Q: The target is a PCRF domain-containing protein from a Chloroflexota bacterium, possibly just one domain: MGEQFLDSYEEVLMHGNHVLGGLGGKRHEFPWLIYAFRPSSQFDSIRHSFDEQNRLWDELQGFEDQLDEDPDLVELEDIIDSLESELDTIEQQIEALELYIRSERTGHITPIEQIHIRDGAAEILPKLV

The starting antibody Fv is: VH: EVQLEESGPELVKPGASVKISCKASGYTLTEYAMNWLRQKPGQGLEWIGWVDTDSTNYNEKFKDKATLTADTSSSIVYMHLSSLTSDDNAVYFCTREDGGIAFAYWGEGTLLTVSS VL: DILMTQTPLSLPVSLGDQASISCRSSQSLVNRFGLTFLEWYLQKPGQSPTLLIYKVSDRASGVPDRFSGSGSGTDFTLKISRVEAEDLGVYYCFQAHRGSMTFGAGTKLEVK

This is the structural model for those sequences.
């Protein structure tokens, strides 16, 4: 047990049987569940997927901002389309991990439809049950 | 089966307060937020706010009118309405979210009548 | 707050007709992750509303395939391919975006 800080968390992020980290400070902004996220060492195996997702979103936003300020930069439309395609791919890869929230008090499982992790936070769209 | 059972109709005098309840069954109350909506006679729907065990969120229009609370031990959500006037005459619905659906399950509604 | 404008407010039809209801938002409903949480509800006389469509175009469980939702950005449409008597009532669009949660004014679908 190298990560005793997890004992203080009522909810955890899971990949299979691995605890990826603690979820705390829960609040709702429908439809999102928003948590402070403290990763365990187990998160390192998938950290790169979220880093890539975040990079692609940042690039996409940057080019969309440029196009908004100068709509005549029509060459950005192809770049934006390419970034959106890469985002679709990475989001499918994350979805395939079948991540879920586990309540440590009750054992309740909340399957995740979409998740974004950056800057010590997780924003989670739960699956429809 | 998820079910939301609202308290019965209320007849109150102007200036009074009322507490409407919504008993949840078929799930654990702490797993999902509960909304309250208002529908005045012959009019459309308005979102009042939502509550879960950890937080509340209100439509600004209703912040001084409504207070939402949850009692997890009884599986009941409450809405307290204060300083009632005839403008508060309406049916009030409790509703539960489900994933990306704001109002997946509905109570039958509670009719509130404010009359002198 | 985001305003949702529904048109028409009243839609008389003959049974078997196609019906089309429009909902327009005062700003784009595409969130920071490229998703749109736009829903359609039906309220039959004397009943609570029930969900028809969520996420613009996804039919709720048990909703017949004659109902379809479409649109993007600020313009959204609910279509009923062949109106049946059980479809009569008031239709509401609803949006959730950046903490704003608002309904359209409703469209009454009725037999002419």
């Amino acid at each position: 047990m190298g990560e005793q800080f997890l004992d203080s968390y009522e909810e955890v992020l899971m990949h299979g049987n691995h605890v990826l980290g603690g979820l705390g400070g829960k609040r709702h902004e429908f439809p999102w569940l928003i948590y402070a996220f403290r990763p365990s060492s187990q998160f390192d195996s998938i950290r790169h997927s979220f880093d890539e997702q975040n990079r692609l979103w940042d690039e996409l936003q940057g080019f969309e901002d440029q196009l908004d300020e100068d709509p005549d930069l029509v060459e950005l439309e192809d770049i934006i389309d390419s970034l959106e395609s890469e985002l679709d791919t990475i989001e499918q890869q994350i979805e395939a991990l079948e991540l879920y929230i586990r309540s440590e008090r009750t054992g309740h499982i909340t399957p995740i439809e979409q998740i974004h992790i950056r800057d010590g936070a997780a924003e989670i769209l739960p699956k429809l049950v | 089966e998820v079910q939301l059972e609202e308290s019965g109709p209320e007849l109150v005098k102007p200036g009074a307060s009322v507490k409407i309840s919504c008993k949840a069954s078929g799930y654990t109350l702490t797993e999902y937020a509960m909304n309250w909506l208002r529908q005045k006679p012959g009019q459309g729907l308005e979102w009042i706010g939502w509550v879960d065990t950890d937080s509340t969120n209100y439509n600004e229009k209703f912040k001084d009118k409504a207070t939402l609370t949850a009692d997890t031990s009884s599986s009941i959500v409450y809405m307290h309405l204060s300083s009632l006037t005839s403008d508060d005459n309406a049916v009030y619905f409790c509703t539960r979210e489900d994933g990306g659906i704001a109002f997946a399950y509905w109570g039958e509604g509670t009719l509130l009548t404010v009359s002198s | 707050d985001i305003l949702m404008t529904q048109t028409p407010l009243s839609l008389p039809v003959s049974l078997g007709d196609q019906a089309s209801i429009s909902c327009r938002s005062s700003q784009s409903l595409v969130n920071r992750f490229g998703l749109t949480f736009l829903e359609w509800y039906l309220q039959k006389p004397g009943q609570s509303p029930t969900l028809l469509i969520y996420k613009v175009s996804d039919r709720a469980s048990g909703v017949p395939d004659r109902f379809s939702g479409s649109g993007s950005g600020t313009d959204f449409t609910l279509k009923i391919s062949r109106v049946e008597a059980e479809d009569l009532g008031v239709y509401y669009c609803f949006q959730a975006h950046r903490g704003s949660m608002t309904f359209g004014a409703g469209t009454k679908l009725e037999v002419k």

Where do they meet?

A: Mostly on target strands and loops, including H28 to W32, H108, E113 and E123 to V129. Several antibody side chains gather around the target's F30 and L128. All structures and binding outcomes here are computed, not measured. Numbering is sequential along each chain; antibody residues carry VH or VL, and unprefixed residues are the target's.

Q: In what direction, if any, do VH E31Y and VL L35N move predicted binding?

A: Upward, and this becomes the parent sequence. In CDR-H1, tyrosine keeps glutamate's packing against H108 but hydrogen-bonds to T106 instead of H108. In CDR-L1, asparagine trades leucine's W32 contact for a hydrogen bond to Q114, while VL F33 loses W57. Either new polar partnership could explain the gain.

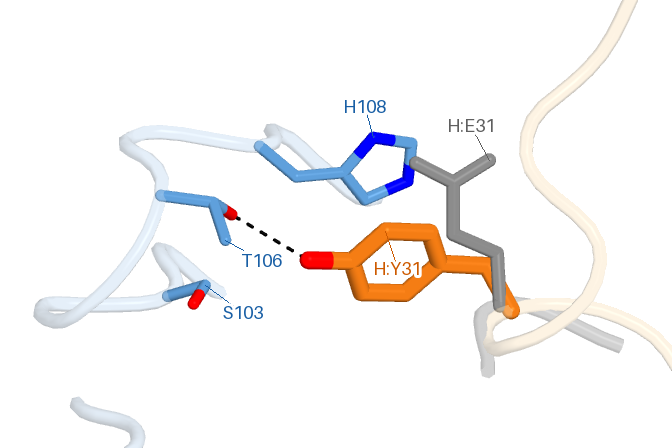
VH E31Y beside S103, T106 and H108, with the old side chain gray, the new one orange and target residues blue. Throughout, dashed lines are the polar contacts of just the one model drawn; only those that persist from model to model count as bonds in the text.

Q: Is the variant with VH D98V and VL F33H a stronger binder than the parent sequence?

A: No, it is predicted to be weaker. Valine in CDR-H3 still touches L128 but cannot make aspartate's hydrogen bond to the V129 backbone. Histidine keeps the ring contacts with W32 and H116 and hydrogen-bonds to E123. VL R32 gains a salt bridge to E29, which loses its bond to the VL G99 backbone. The lost bonds may outweigh the new ones.

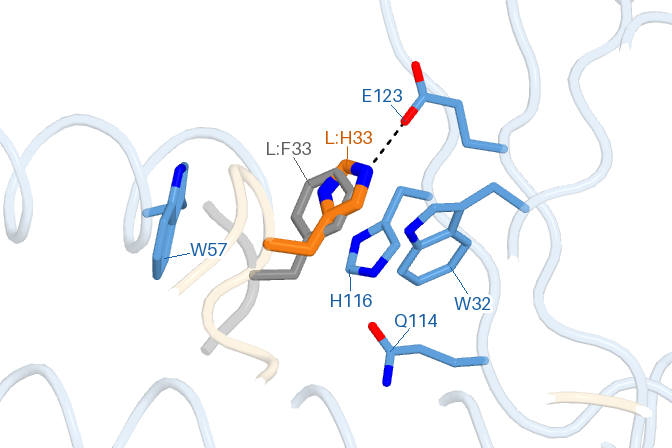
VL F33H with W32, H116 and E123.

Q: Sort VL F37L with VL M101L into one of three bins: stronger, weaker or no change.

A: Much weaker, by prediction, with no reliable bound arrangement. VL F37 lies against P31, W32 and L125, and VL M101 against F30. Leucine may replace neither the broad ring nor methionine's flexible reach.

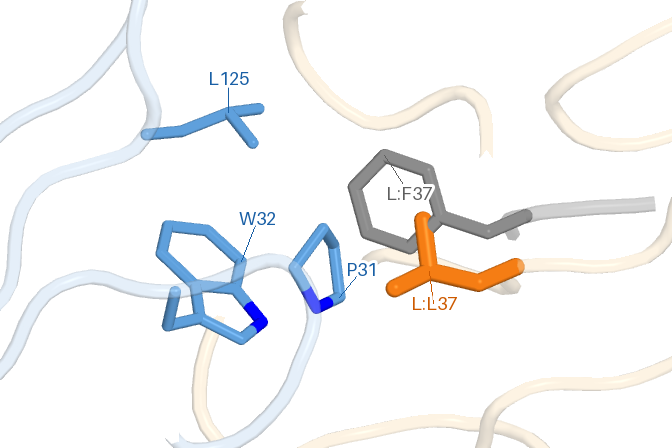
VL F37L with P31, W32 and L125.

Q: Is VH G100V with VL A96M neutral for binding?

A: Yes, about neutral in the model, so the parent sequence stays. Valine meets L125 and L128, which glycine only grazes, and methionine adds P31 to alanine's F30 contact. Other packing appears too, but VH D98 loses its V129 bond and VH A102 leaves F30, perhaps cancelling the gains.

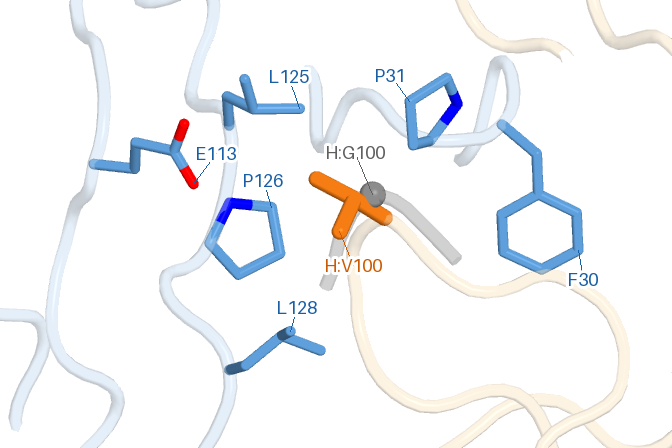
VH G100V near F30, L125 and L128.

Q: What is the expected effect of VH G99V with VL R32A?

A: Sharply diminished binding, with no dependable complex modelled. Alanine removes the CDR-L1 salt bridge to E123. VH G99 skims F30, P31 and P126 to L128, so valine may crowd the target or distort CDR-H3.

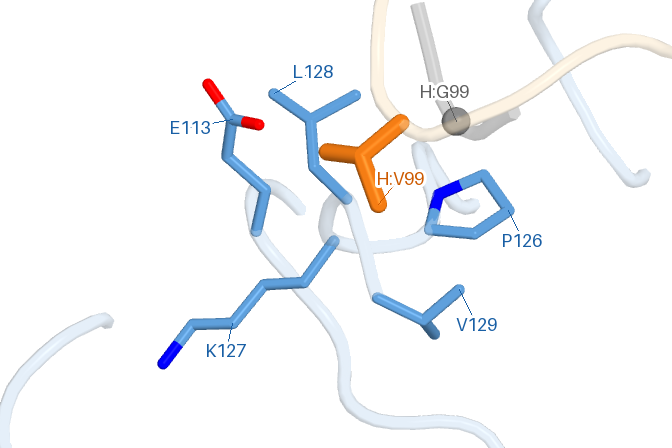
VH G99V, laid onto the earlier design's pose, near P126, K127 and L128.

Q: Does the variant with VH E97L and VL N35Y gain or lose affinity?

A: It loses a great deal of predicted affinity, and its placement is uncertain. VH E97 hydrogen-bonds to H28 and rests against F30; leucine cannot supply that bond. Tyrosine may also be too bulky where VL N35 bonds to Q114.

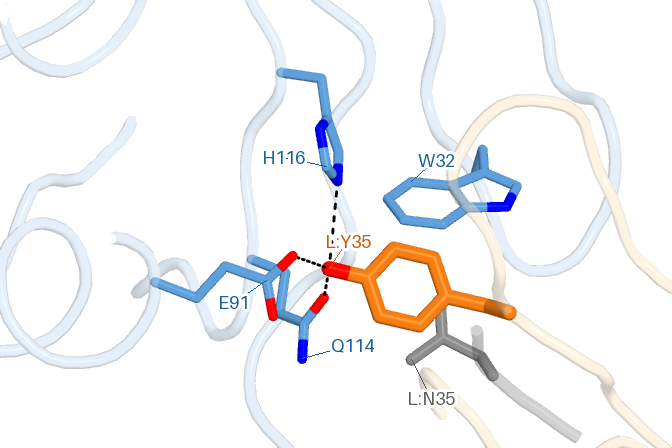
VL N35Y near W32, Q114 and H116.

Q: Which way do VH G100P and VL F33Y move predicted binding?

A: Up, making this the new parent sequence. Proline settles against L128 and may stiffen CDR-H3. Tyrosine keeps phenylalanine's contacts with W32, H116 and E123, reaches W57, and adds a hydrogen bond to E123. Its ring and hydroxyl seem suited to this aromatic patch with an acidic edge, though proline may share the credit.

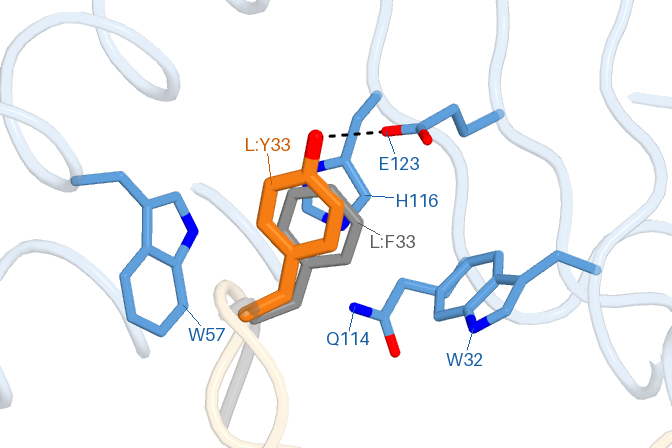
VL F33Y with W32, W57, H116 and E123.

Q: Do VH D54E and VL A96V make a stronger binder?

A: No, the prediction is about equivalent, and neither is kept. Neither acid at VH 54, in CDR-H2, holds a steady target contact. Valine touches F30 as alanine does. VH D52 gains a hydrogen bond to H28, while VL G99 loses E29 and VL M101 loses F30.

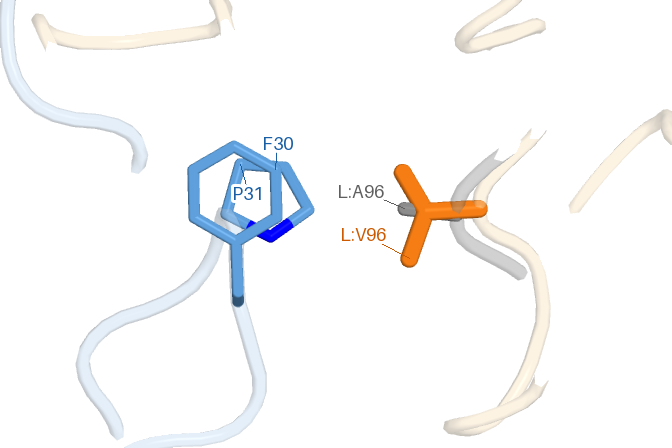
VL A96V beside F30 and P31.

Q: Which bin suits VL R32K with VL A96V: stronger, weaker or no change?

A: Essentially no predicted change, so the parent sequence stands. Arginine now only brushes W57 and R118, whereas lysine forms a salt bridge with E123, without evident net benefit. Valine again touches F30, and the previous trial's surrounding shifts recur, suggesting that it causes them.

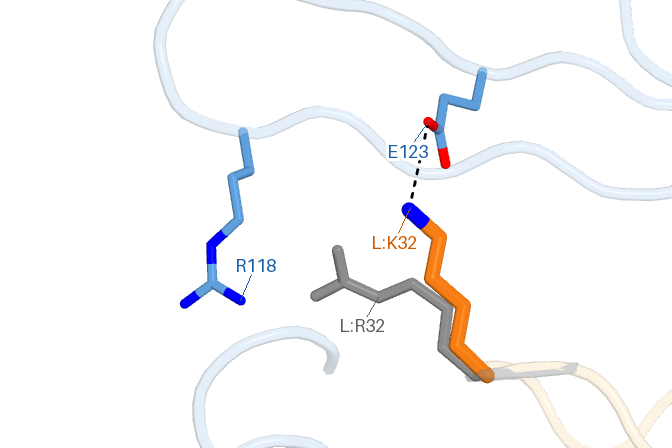
VL R32K with R118 and E123.

Q: Are VH G99L and VL Y33T neutral together?

A: No, they are predicted to be highly detrimental, leaving no trustworthy binding geometry. Threonine removes the ring that spans W32, W57, H116 and E123. Leucine, like valine earlier, may not fit at VH 99, though both come with a second mutation.

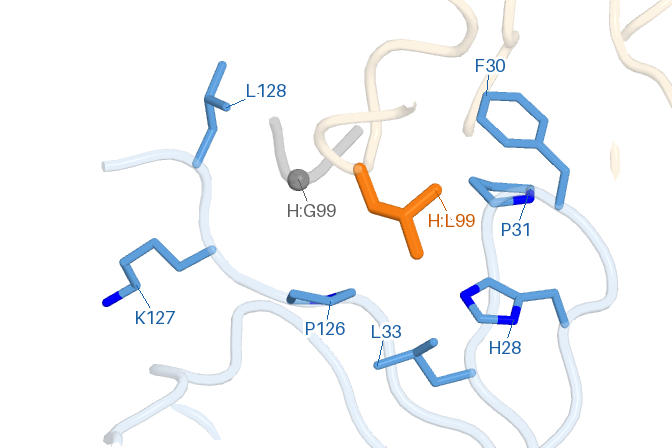
VH G99L near F30, P31 and P126 to L128.

Q: What should I expect from VL Y54F with VL R98K?

A: Little effect on predicted binding, and neither carries forward. The framework ring at VL 54 meets L128 either way, so its hydroxyl appears dispensable. Both basic residues at VL 98 merely graze E29, although VL G99 loses its bond there.

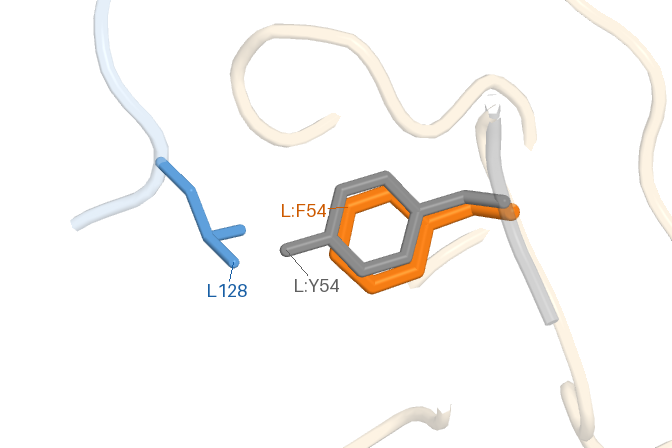
VL Y54F against L128.

Q: Is affinity gained or lost with VH P100E and VL G99S?

A: Lost, and heavily, in the prediction. Glutamate touches L125 instead of L128, bringing charge to a hydrophobic patch. Serine in CDR-L3 lacks glycine's backbone bond to E29. Despite some new packing, VH Y31 loses its T106 bond, VH D98 its V129 bond and VH I101 its L128 contact, suggesting a broadly disturbed fit.

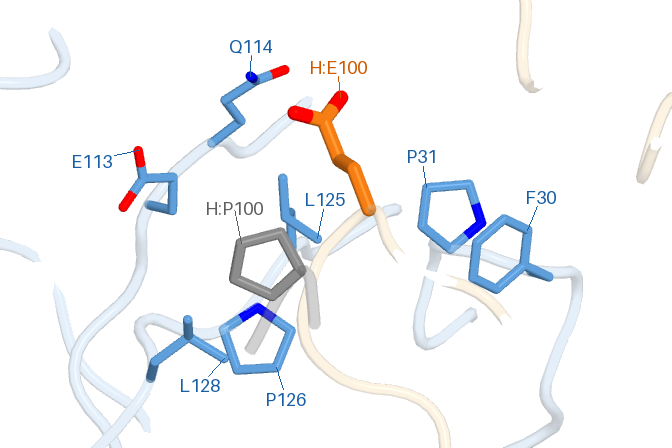
VH P100E near E113, L125 and L128.

Q: In what direction do VH D98G and VL Y54A shift binding?

A: Downward, the model predicts. Glycine bonds to V129 backbone to backbone, but both mutations give up packing on L128, plausibly the main cost. VH D52 also replaces VH E97 in bonding to H28, and VL G99 loses its E29 bond.

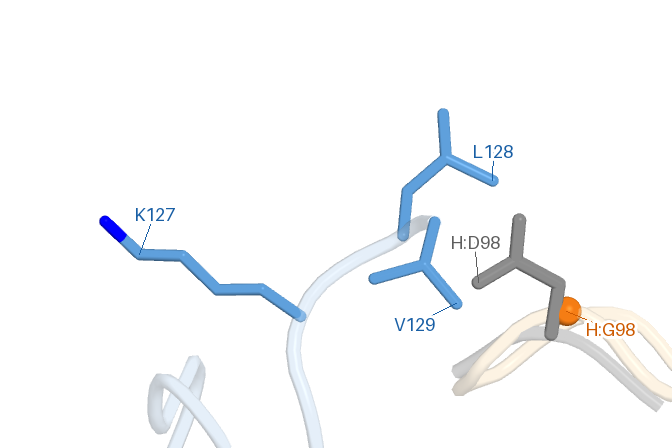
VH D98G with K127, L128 and V129.

Q: Do VL Y33F and VL N35L give stronger binding than the parent sequence?

A: No, weaker binding is predicted. Both restore starting residues. Phenylalanine loses W57 and the E123 hydrogen bond, while leucine exchanges the Q114 bond for W32 packing. This suggests that CDR-L1's polar groups matter, without separating their contributions.

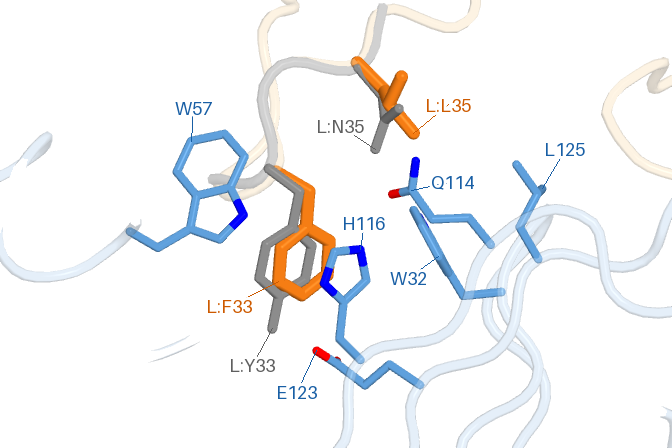
VL Y33F and VL N35L among W32, W57, Q114, H116 and E123.

Q: Stronger, weaker or unchanged: where do VH A102G and VL R32E belong?

A: Far weaker by prediction, with no convincing docked structure. Glycine removes the methyl group touching F30 and may loosen CDR-H3. VL R32 makes little contact, but glutamate there could be repelled by E123.

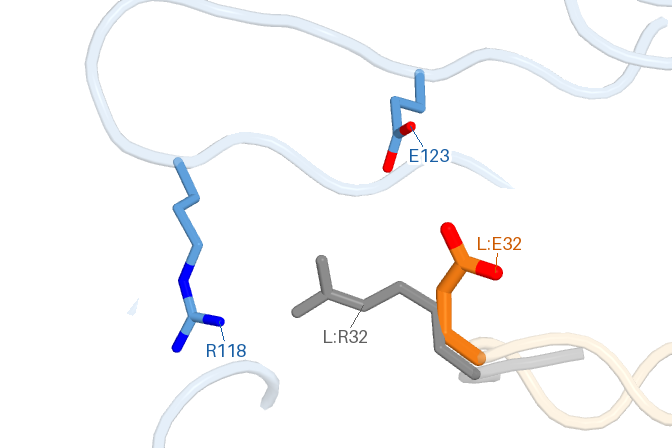
VL R32E, laid onto the earlier design's pose, near R118 and E123.

Q: Is VH A102S with VL G99L a neutral change?

A: No, it is predicted to be very detrimental. Serine still touches F30, though it is more polar than alanine. Leucine packs against E29 in place of glycine's backbone bond, and the H28 bond passes from VH E97 to VH D52. Near-neutral variants also lose the E29 bond, so that alone cannot explain the drop; this loop position may need glycine's flexibility.

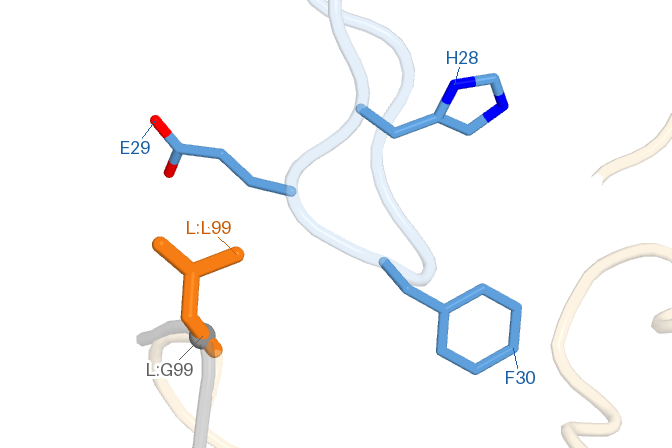
VL G99L with H28, E29 and F30.

Q: Briefly, what is the expected effect of VL Y33T with VL R98H?

A: Greatly diminished binding is expected. Threonine keeps W32 and makes a backbone hydrogen bond to Q114, but loses W57, H116 and E123. Histidine gives up arginine's faint E29 contact, VL G99 loses its E29 bond, and VL R32 moves against W57. The missing tyrosine seems the likelier cause.

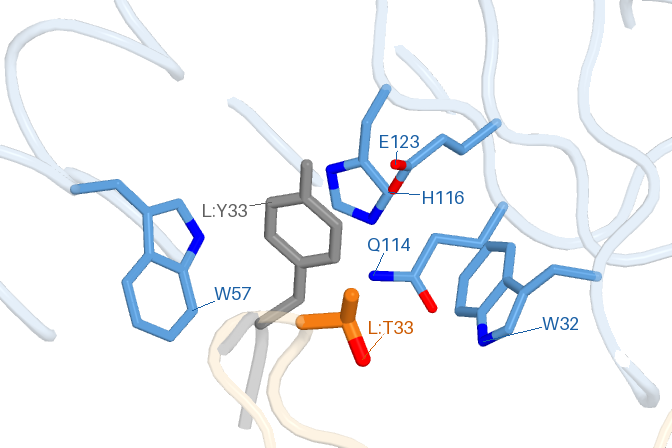
VL Y33T with W32, W57, Q114, H116 and E123.

Q: Which design is best overall?

A: The one carrying VH E31Y, VH G100P, VL F33Y and VL L35N. It is predicted to bind far better than the start, with a confidently modelled interface in which VH Y31 also bonds to S103. Its sequence is: VH: EVQLEESGPELVKPGASVKISCKASGYTLTYYAMNWLRQKPGQGLEWIGWVDTDSTNYNEKFKDKATLTADTSSSIVYMHLSSLTSDDNAVYFCTREDGPIAFAYWGEGTLLTVSS VL: DILMTQTPLSLPVSLGDQASISCRSSQSLVNRYGNTFLEWYLQKPGQSPTLLIYKVSDRASGVPDRFSGSGSGTDFTLKISRVEAEDLGVYYCFQAHRGSMTFGAGTKLEVK

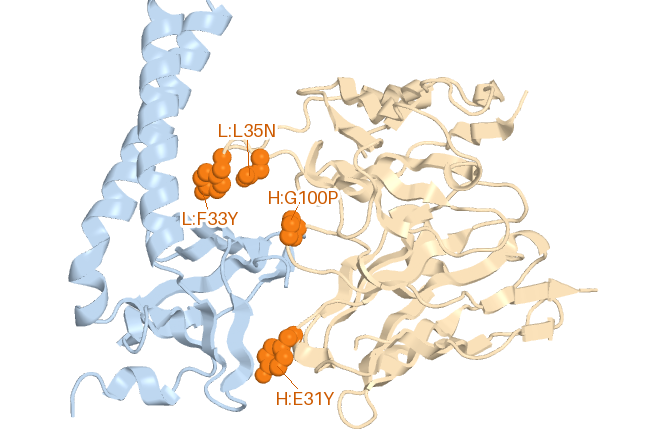
The final complex, with the target pale blue, the antibody pale orange and side chains differing from the start as orange spheres.

Q: What does this target want from a binder?

A: The predictions favor hydrophobic cover for F30 and L128, surrounded by well-placed hydrogen bonds. VH A102, VL A96 and VL M101 cover F30, and VL F37 spans P31, W32 and L125. L128 takes VH P100, VH I101 and an aromatic ring at VL 54. Tyrosine is favored at VL 33, for the W32 patch and E123, and at VH 31, for S103, T106 and H108. The polar partners to keep are VL N35 for Q114, VH E97 for H28, VH D98 for the V129 backbone and VL K55 for E113.

Since every trial pairs two mutations, the cautions are inferences. The predictions favor leaving glycine at VH 99 and VL 99, and avoiding acids at VH 100 and VL 32, smaller residues at VL 33 and VL 37, and replacement of VH A102. Extra bulk at VL 96 is tolerated but brings no evident gain.